The starting design is a 66-residue helical minibinder that lays its second and third helices, and the loop between them, against CGI121, a subunit of the EKC/KEOPS complex from Pneumocystis.

Target sequence: MHTFKLPNYPSEQVHIALYINIKNLQYIKNLVVSGNLGFQCAFIDASTIISFYQILAAVHNSIRNCKENELRTKNIYSEIIYSLSSTLSIIDAFEKFGITNKTENLIVIKIGGKKEQVENDLKKIINGTEIEPNDSNIEKIRDMIKIYKVKNIY

Starting design: MRRFEELEREAERDPRLREPFYFAVRQYRILVRALRRGDISREIFEEWSNGFYRAARRIKEAVERA

This is the structural model for those sequences.
Amino acid sequence: MHTFKLPNYPSEQVHIALYINIKNLQYIKNLVVSGNLGFQCAFIDASTIISFYQILAAVHNSIRNCKENELRTKNIYSEIIYSLSSTLSIIDAFEKFGITNKTENLIVIKIGGKKEQVENDLKKIINGTEIEPNDSNIEKIRDMIKIYKVKNIY
Amino acid sequence: MRRFEELEREAERDPRLREPFYFAVRQYRILVRALRRGDISREIFEEWSNGFYRAARRIKEAVERA
């Protein structure tokens, strides 16, 4: 798990984890939908991401919008997902970057909390292999069809 | 910046590049504004914009191999 502080927002620790080969996707989806997760975070389909810097920029943008009272969405975590997209459609951003029935790899973003506690909370919920969230690993799991947003429109 | 303008033009010509290249260009413009406001250092600006550009170029390479 990568933990850091943004230079201009030093009161917030940011935690970013990458899990591959998720074995319990439906359990995670059920916890999120039911509100029974027990903490707030962002779940992102990791195979849709072009770069770790995409995640950094989205987190920075979301924290800034929150601090400036300029959120376009309900909260800081939904704002991260919105900020991952080049579109102005909140619905399209969630459909592309959020968890789907075909999600195999997951990026989790938690703002605030101690690193050890966040790691423990995630390990209780997620059954998968944690790897470093860097561009080398992101390239290995990237699904170009998901990134292209290819609809079979004829 | 000239290199991100080139990404935008390339995206206009190749639908497979559109989403990742338009995203990189949008993020670069956001980073320029953040730098001007003093929200990020020049070192952060250069690191993150270079990262977006490299990621876009590697996407193009992957597309051309497919």
């Amino acid at each position: 798990m990568h933990t850091f502080k943004l230079p201009n927002y030093p009161s917030e620790q940011v935690h970013i984890a990458l899990y591959i080969n998720i074995k319990n996707l439906q359990y995670i989806k059920n916890l999120v939908v039911s509100g029974n997760l027990g903490f707030q975070c962002a779940f992102i389909d990791a195979s849709t991401i072009i770069s770790f810097y995409q995640i950094l920029a989205a987190v920075h943008n979301s924290i800034r919008n929150c601090k400036e009272n300029e959120l376009r969405t309900k909260n800081i975590y939904s704002e991260i997902i919105y900020s991952l997209s080049s579109t102005l459609s909140i619905i399209d951003a969630f459909e592309k970057f959020g968890i789907t029935n075909k999600t195999e790899n997951l990026i989790v973003i938690k703002i605030g909390g101690k690193k050890e506690q966040v790691e423990n909370d995630l390990k209780k919920i997620i059954n998968g292999t944690e790897i470093e969230p860097n561009d080398s690993n992101i390239e290995k799991i990237r699904d170009m069809i998901k990134i292209y947003k290819v609809k079979n429109i004829y | 910046m000239r290199r991100f303008e080139e990404l935008e033009r390339e995206a206009e010509r190749d639908p497979r590049l559109r989403e990742p290249f338009y995203f990189a260009v949008r993020q670069y413009r956001i980073l320029v504004r953040a730098l001007r406001r003093g929200d990020i250092s020049r070192e952060i600006f250069e690191e993150w914009s270079n990262g977006f550009y490299r990621a876009a170029r590697r996407i193009k390479e992957a597309v051309e191999r497919a």

The binder's Phe23, Trp48 and Phe52 cover a target surface that includes Ile50, Tyr53, Gln54 and Ala57, while its Glu19, Asp39 and Arg58 form salt bridges to the target. All structures and effects on binding described here are computed rather than measured, and reflect how a structure prediction model judges the interface. Each variant changes one binder residue in the incumbent, the best design so far, and is compared with it.

## Variant 1: position 58

Arginine 58 to asparagine removes a helix 3 side chain that rests against the target's Glu139 and forms a salt bridge with it. The variant is predicted to bind worse and is set aside. It cannot be placed reliably on the target, so contacts do not explain the result.

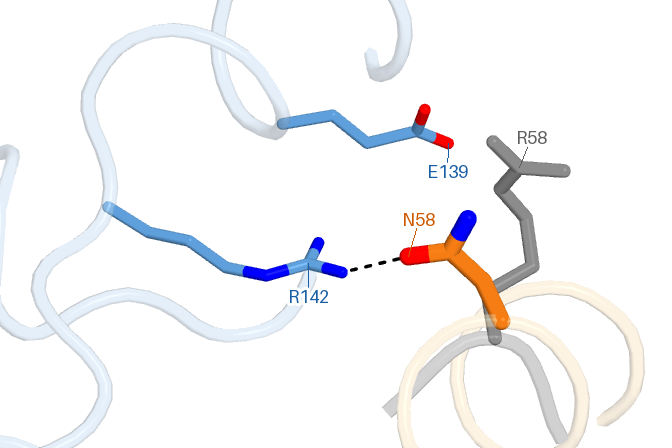
Arginine 58 to asparagine, with the old side chain gray, the new one orange, and target Glu139 and Arg142 blue. In every panel, a dashed line is a polar contact in that particular model; the discussion ignores those that don't recur across predictions.

## Variant 2: position 20

Proline 20 to isoleucine alters a helix 2 residue lying against the target's Ile147. This scores far below the incumbent, and proline stays. The binding geometry is too uncertain to show why.

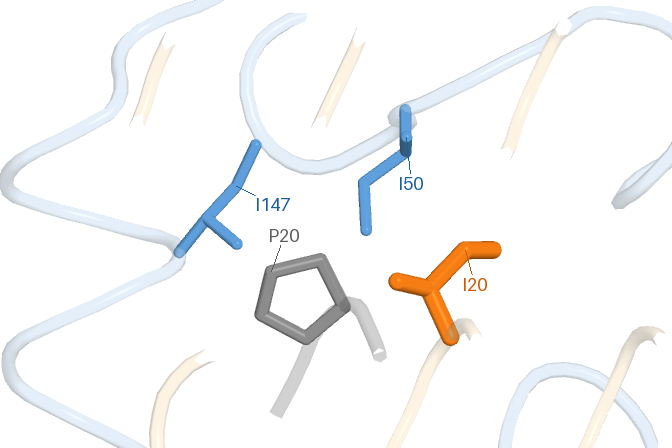
Proline 20 to isoleucine, beside target Ile50 and Ile147.

## Variant 3: position 39

Aspartate 39 to valine replaces a loop residue that pairs with the target's Arg64 and hydrogen-bonds through its backbone to Asn8. The change is predicted to impair binding greatly and is dropped. No dependable model of the complex emerges; valine's branching close to the backbone may suit this loop poorly.

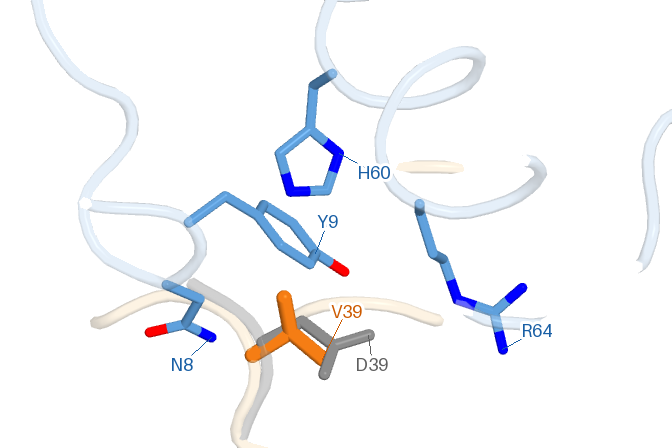
Aspartate 39 to valine, overlaid on the earlier design's pose, with target Asn8, Tyr9, His60 and Arg64.

## Variant 4: position 39

Aspartate 39 to glutamate lengthens the same partner of target Asn8 and Arg64 by one methylene group. The variant is predicted to bind far better and becomes the incumbent. Yet Glu39 makes no lasting target contact, and the binder's Glu19, Pro20 and Arg26 lose their links to target Lys96, Ile147 and Ser85, respectively. The contacts leave this gain unexplained.

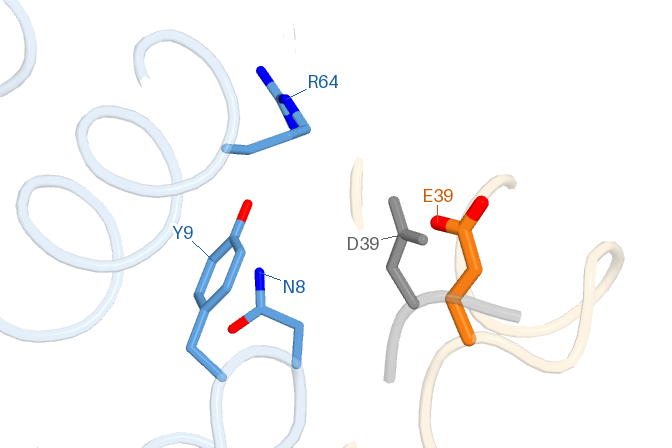
Aspartate 39 to glutamate, near target Asn8, Tyr9 and Arg64.

## Variant 5: position 23

Phenylalanine 23 to leucine shrinks a helix 2 residue that touches target Gln54, Leu84 and Ser85 and hydrogen-bonds through its backbone to Ser86. The change is predicted to strengthen binding and is carried forward. Leucine meets target Ile50, Gln54 and Ser86, while the binder's Gln27 gains a hydrogen bond to the backbone of target Ser83. Binder Pro20 and Glu39 also settle against target Ile147 and Arg64. A smaller hydrophobic group may let the helix seat more closely.

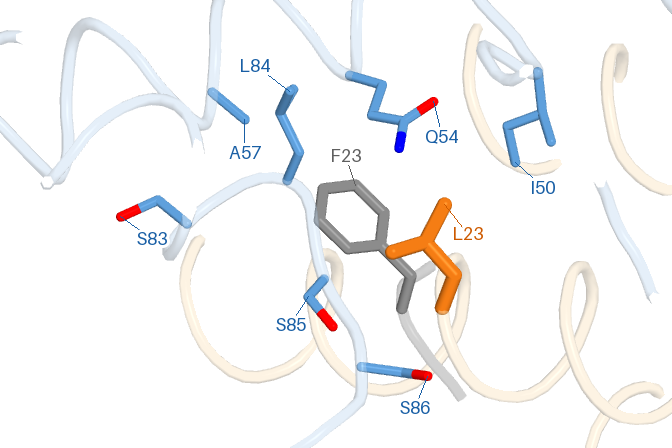
Phenylalanine 23 to leucine, among target Ile50, Gln54, Ala57 and Ser83 to Ser86.

## Variant 6: position 26

Arginine 26 to leucine replaces a helix 2 residue that, in this incumbent, hydrogen-bonds to the target's Ser85 backbone and leans on Ser86. The variant is predicted to bind much more weakly and is discarded. Leucine keeps the Ser86 contact, but its side chain cannot donate a hydrogen bond, and binder Leu23 loses target Ile50 and Gln54. Arginine probably helps hold this stretch of helix in place.

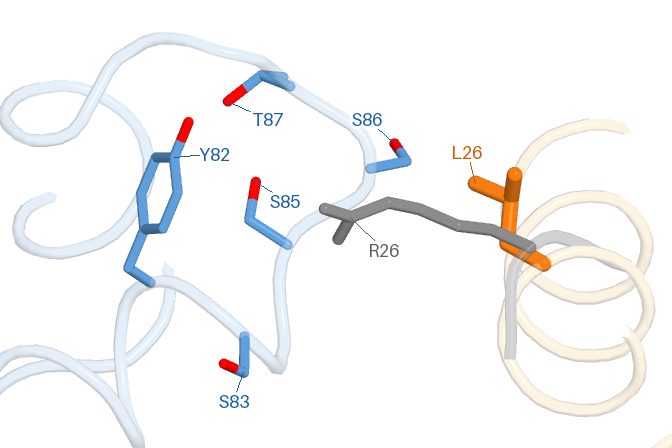
Arginine 26 to leucine, with target Tyr82, Ser83, Ser85, Ser86 and Thr87.

## Variant 7: position 20

Proline 20 to aspartate puts a charge where the binder touches target Ile147. It scores far below the incumbent and is not kept. Aspartate contacts target Ile50 and forms salt bridges with Arg142 and Lys146, but the binder shifts, losing contacts made by its Leu23, Ile40 and Glu47. The new ion pairs may not repay that disruption and the cost of stripping water from a carboxylate.

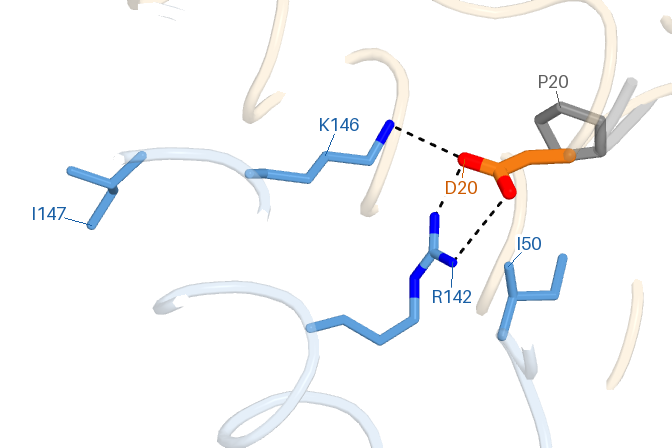
Proline 20 to aspartate, with target Ile50, Arg142, Lys146 and Ile147.

## Variant 8: position 52

Phenylalanine 52 to isoleucine removes a helix 3 ring spanning target Tyr53, Gln54 and Ala57. The change is predicted to improve binding and joins Glu39 and Leu23 in the incumbent. Isoleucine touches only Tyr53, but binder Gln27 now reaches target Gln54 and hydrogen-bonds to the Leu84 backbone, and binder Leu23 trades target Gln54 for Phe97. Although some other contacts lapse, removing the ring plausibly makes room for helix 2.

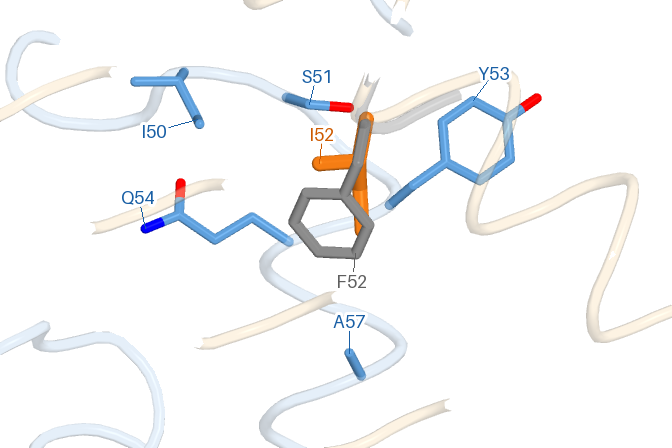
Phenylalanine 52 to isoleucine, with target Ile50, Ser51, Tyr53, Gln54 and Ala57.

## Variant 9: position 39

Glutamate 39 to phenylalanine replaces a residue that by now hydrogen-bonds to target His60 and lies against both His60 and Arg64. Predicted binding is about the same, so glutamate stays. The ring rests on target Arg64 and Glu68, and the backbone bonds to Asn8. One set of contacts appears to substitute for another, suggesting that negative charge is dispensable here.

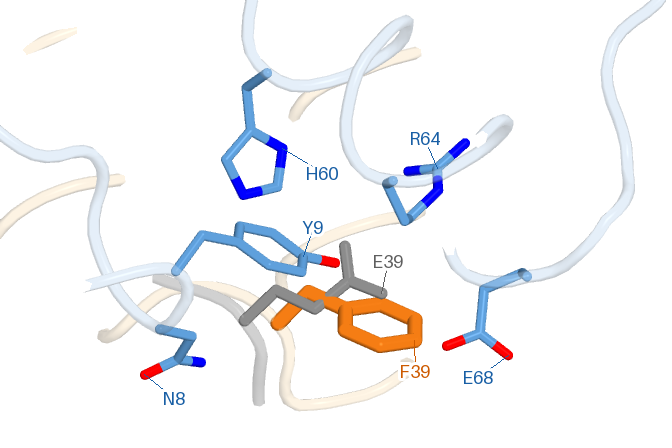
Glutamate 39 to phenylalanine, with target Asn8, Tyr9, His60, Arg64 and Glu68.

## Variant 10: position 58

Arginine 58 to glutamine neutralizes the binder's salt-bridge partner for target Glu139. The change is predicted to weaken binding, and arginine remains. Glutamine hydrogen-bonds to target Arg142 instead. Contacts rearrange elsewhere, with binder Leu23 losing target Ile50 and binder Gln27 losing its bond to target Leu84; these losses may contribute to the decline.

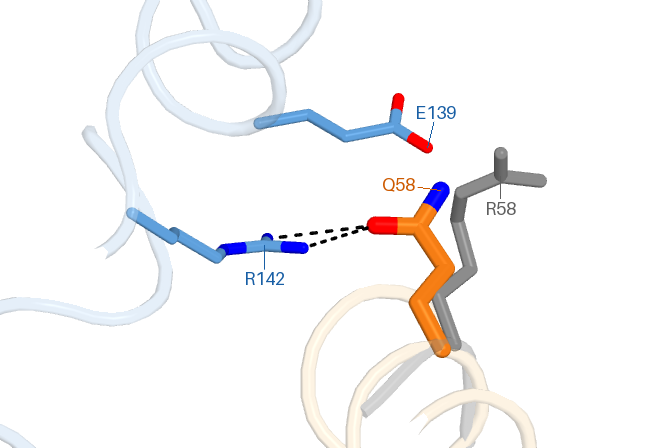
Arginine 58 to glutamine, beside target Glu139 and Arg142.

## Variant 11: position 30

Isoleucine 30 to asparagine places a polar group where helix 2 meets target Ala57 and Asn61. It scores roughly level with the incumbent, which is retained. Asparagine only grazes target Asn61 and Ser83, while binder Arg26 gains a hydrogen bond to the backbone of target Thr87. The lost packing seems either minor or compensated.

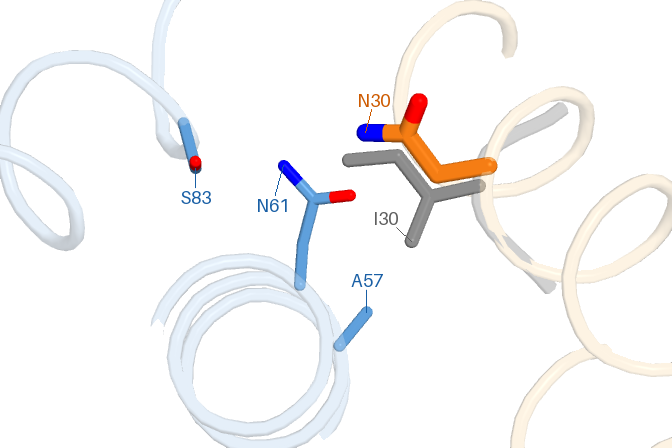
Isoleucine 30 to asparagine, with target Ala57, Asn61 and Ser83.

## Variant 12: position 58

Arginine 58 to asparagine again removes the salt bridge to target Glu139, now in the design carrying Leu23, Glu39 and Ile52. Predicted binding is essentially unchanged, and arginine is kept. Asparagine just brushes Glu139, and other contacts hold. Set beside variants 1 and 10, this suggests that the bridge is not essential and that the cost of replacing arginine depends on the rest of the interface.

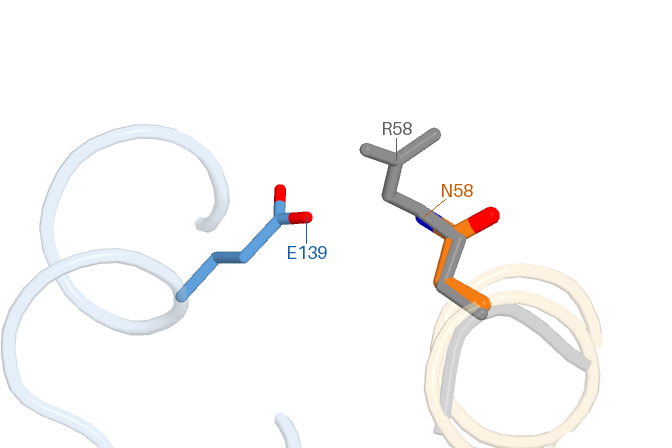
Arginine 58 to asparagine, beside target Glu139.

## Variant 13: position 20

Proline 20 to tyrosine enlarges a residue now touching target Ile147 and Tyr148. The variant scores on a par with the incumbent and is not adopted. Tyrosine reaches target Ile50, perhaps offsetting contacts lost by binder Glu19 and Ile59. Size alone seems not to explain the isoleucine and aspartate results, although those come from earlier incumbents.

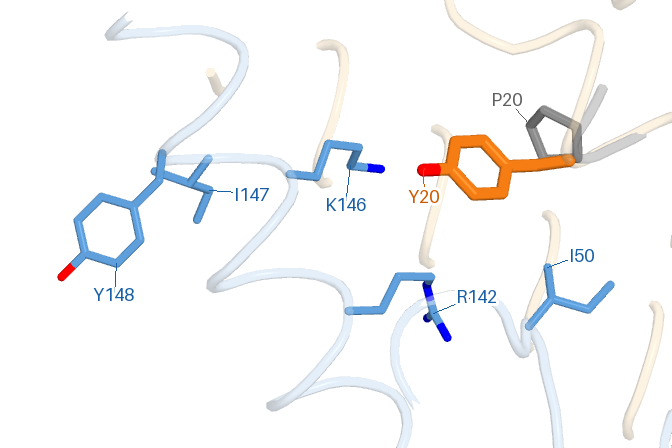
Proline 20 to tyrosine, with target Ile50, Arg142, Lys146, Ile147 and Tyr148.

## Variant 14: position 39

Glutamate 39 to aspartate restores the starting residue where the loop contacts target His60 and Arg64. The two designs are predicted to bind about equally, and glutamate stays. Aspartate touches His60 and recovers the backbone hydrogen bond to target Asn8. Glutamate's large earlier advantage apparently depends on the surrounding sequence.

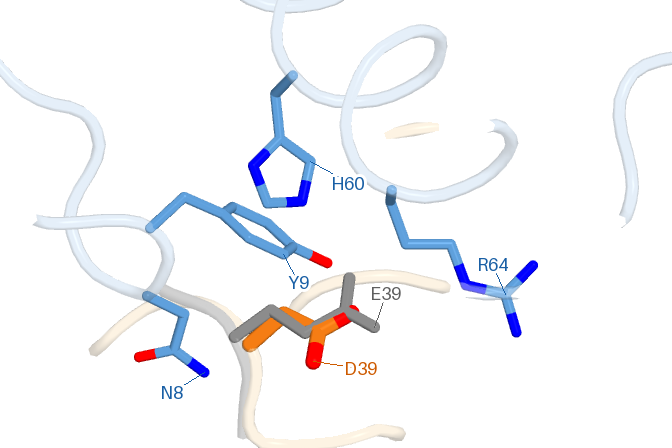
Glutamate 39 to aspartate, with target Asn8, Tyr9, His60 and Arg64.

## Variant 15: position 59

Isoleucine 59 to leucine moves the branch point of a helix 3 side chain nestled against target Ile50, Arg142 and Met144. Predicted binding hardly differs, and the incumbent stands. Leucine keeps Met144 and picks up target Ile147, while binder Leu23 and Gln27 adjust their contacts. This largely nonpolar patch seems to accept either shape.

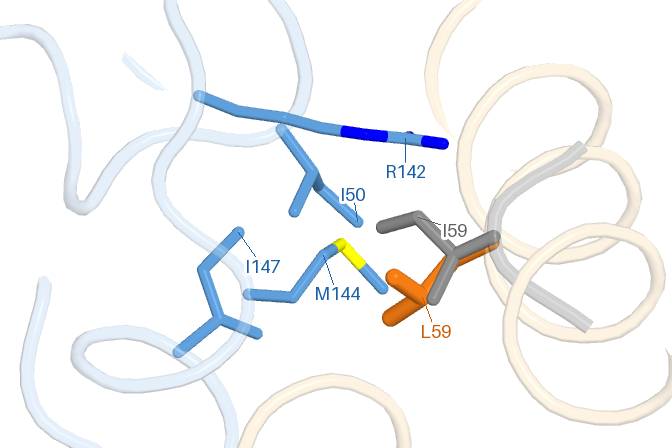
Isoleucine 59 to leucine, with target Ile50, Arg142, Met144 and Ile147.

## Variant 16: position 52

Isoleucine 52 to valine trims one carbon from the side chain touching target Tyr53. The variant scores much like the incumbent, so isoleucine remains. Valine preserves the contact, implying that a compact aliphatic group suffices.

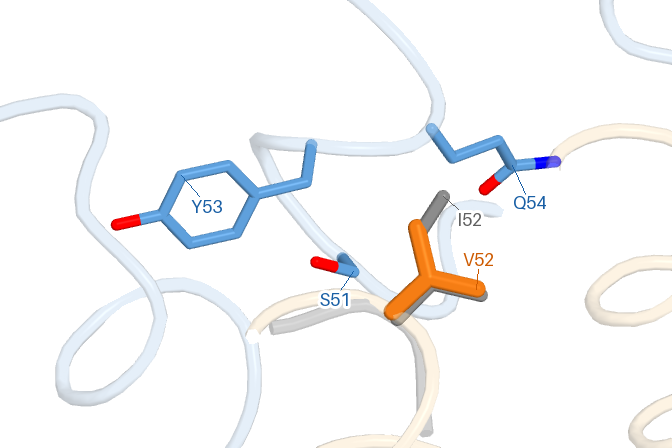
Isoleucine 52 to valine, with target Ser51, Tyr53 and Gln54.

## Variant 17: position 51

Glycine 51 to isoleucine adds a side chain where helix 3 skims target Ser51, Tyr53 and Asp135. The variant is predicted to bind far worse and is rejected. Its placement is unresolved, but a reasonable inference is that this close approach leaves no room for a bulky group.

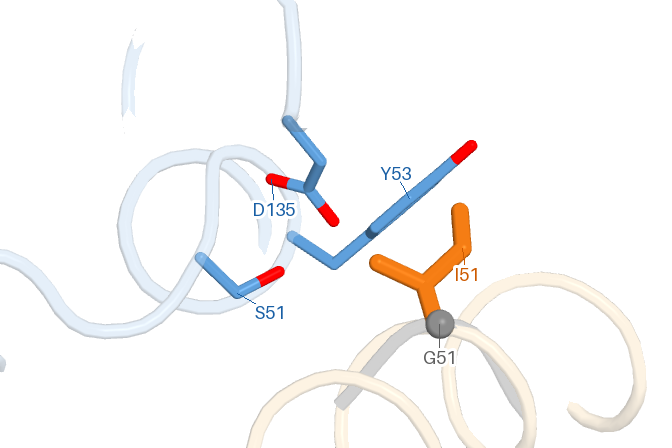
Glycine 51 to isoleucine, overlaid on the earlier design's pose, with target Ser51, Tyr53 and Asp135.

## What the predictions favor

The best design overall is variant 8, which combines aspartate 39 to glutamate, phenylalanine 23 to leucine and phenylalanine 52 to isoleucine. It is predicted to bind far more tightly than the start, with a confidently modelled interface.

Final design: MRRFEELEREAERDPRLREPFYLAVRQYRILVRALRRGEISREIFEEWSNGIYRAARRIKEAVERA

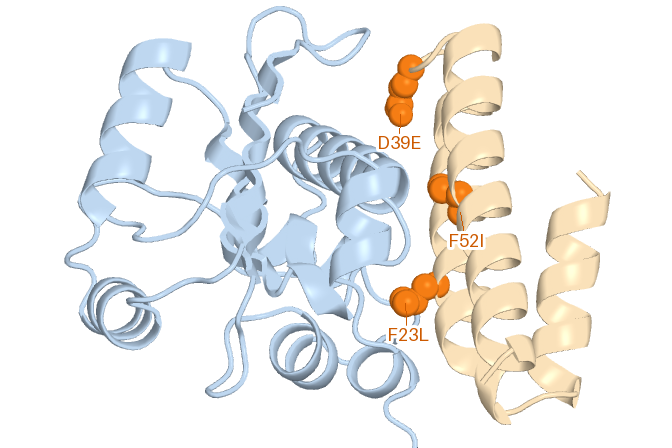
The final complex, with the target pale blue, the binder pale orange and side chains that differ from the start as orange spheres.

At the center of the interface, the predictions favor moderate aliphatic side chains over phenylalanine: leucine at binder position 23, against target Ile50 and Phe97, and isoleucine or valine at 52, against target Tyr53. Binder Trp48 and Gln27 supply neighboring packing and hydrogen bonds, though neither is varied. Arginine is strongly favored over leucine at 26, where it bonds to the target's Ser85 backbone, as is glycine over isoleucine at 51.

Toward the edges, the predictions allow more choice. Binder position 59 accepts isoleucine or leucine, and 30 accepts isoleucine or asparagine. In the final design, position 39 tolerates glutamate, aspartate or phenylalanine, and 20 tolerates proline or tyrosine. Arginine is the most dependable residue at 58, opposite target Glu139. In the designs where they are tried, the predictions argue against valine at 39, glutamine at 58, and isoleucine or aspartate at 20, even though that aspartate adds salt bridges.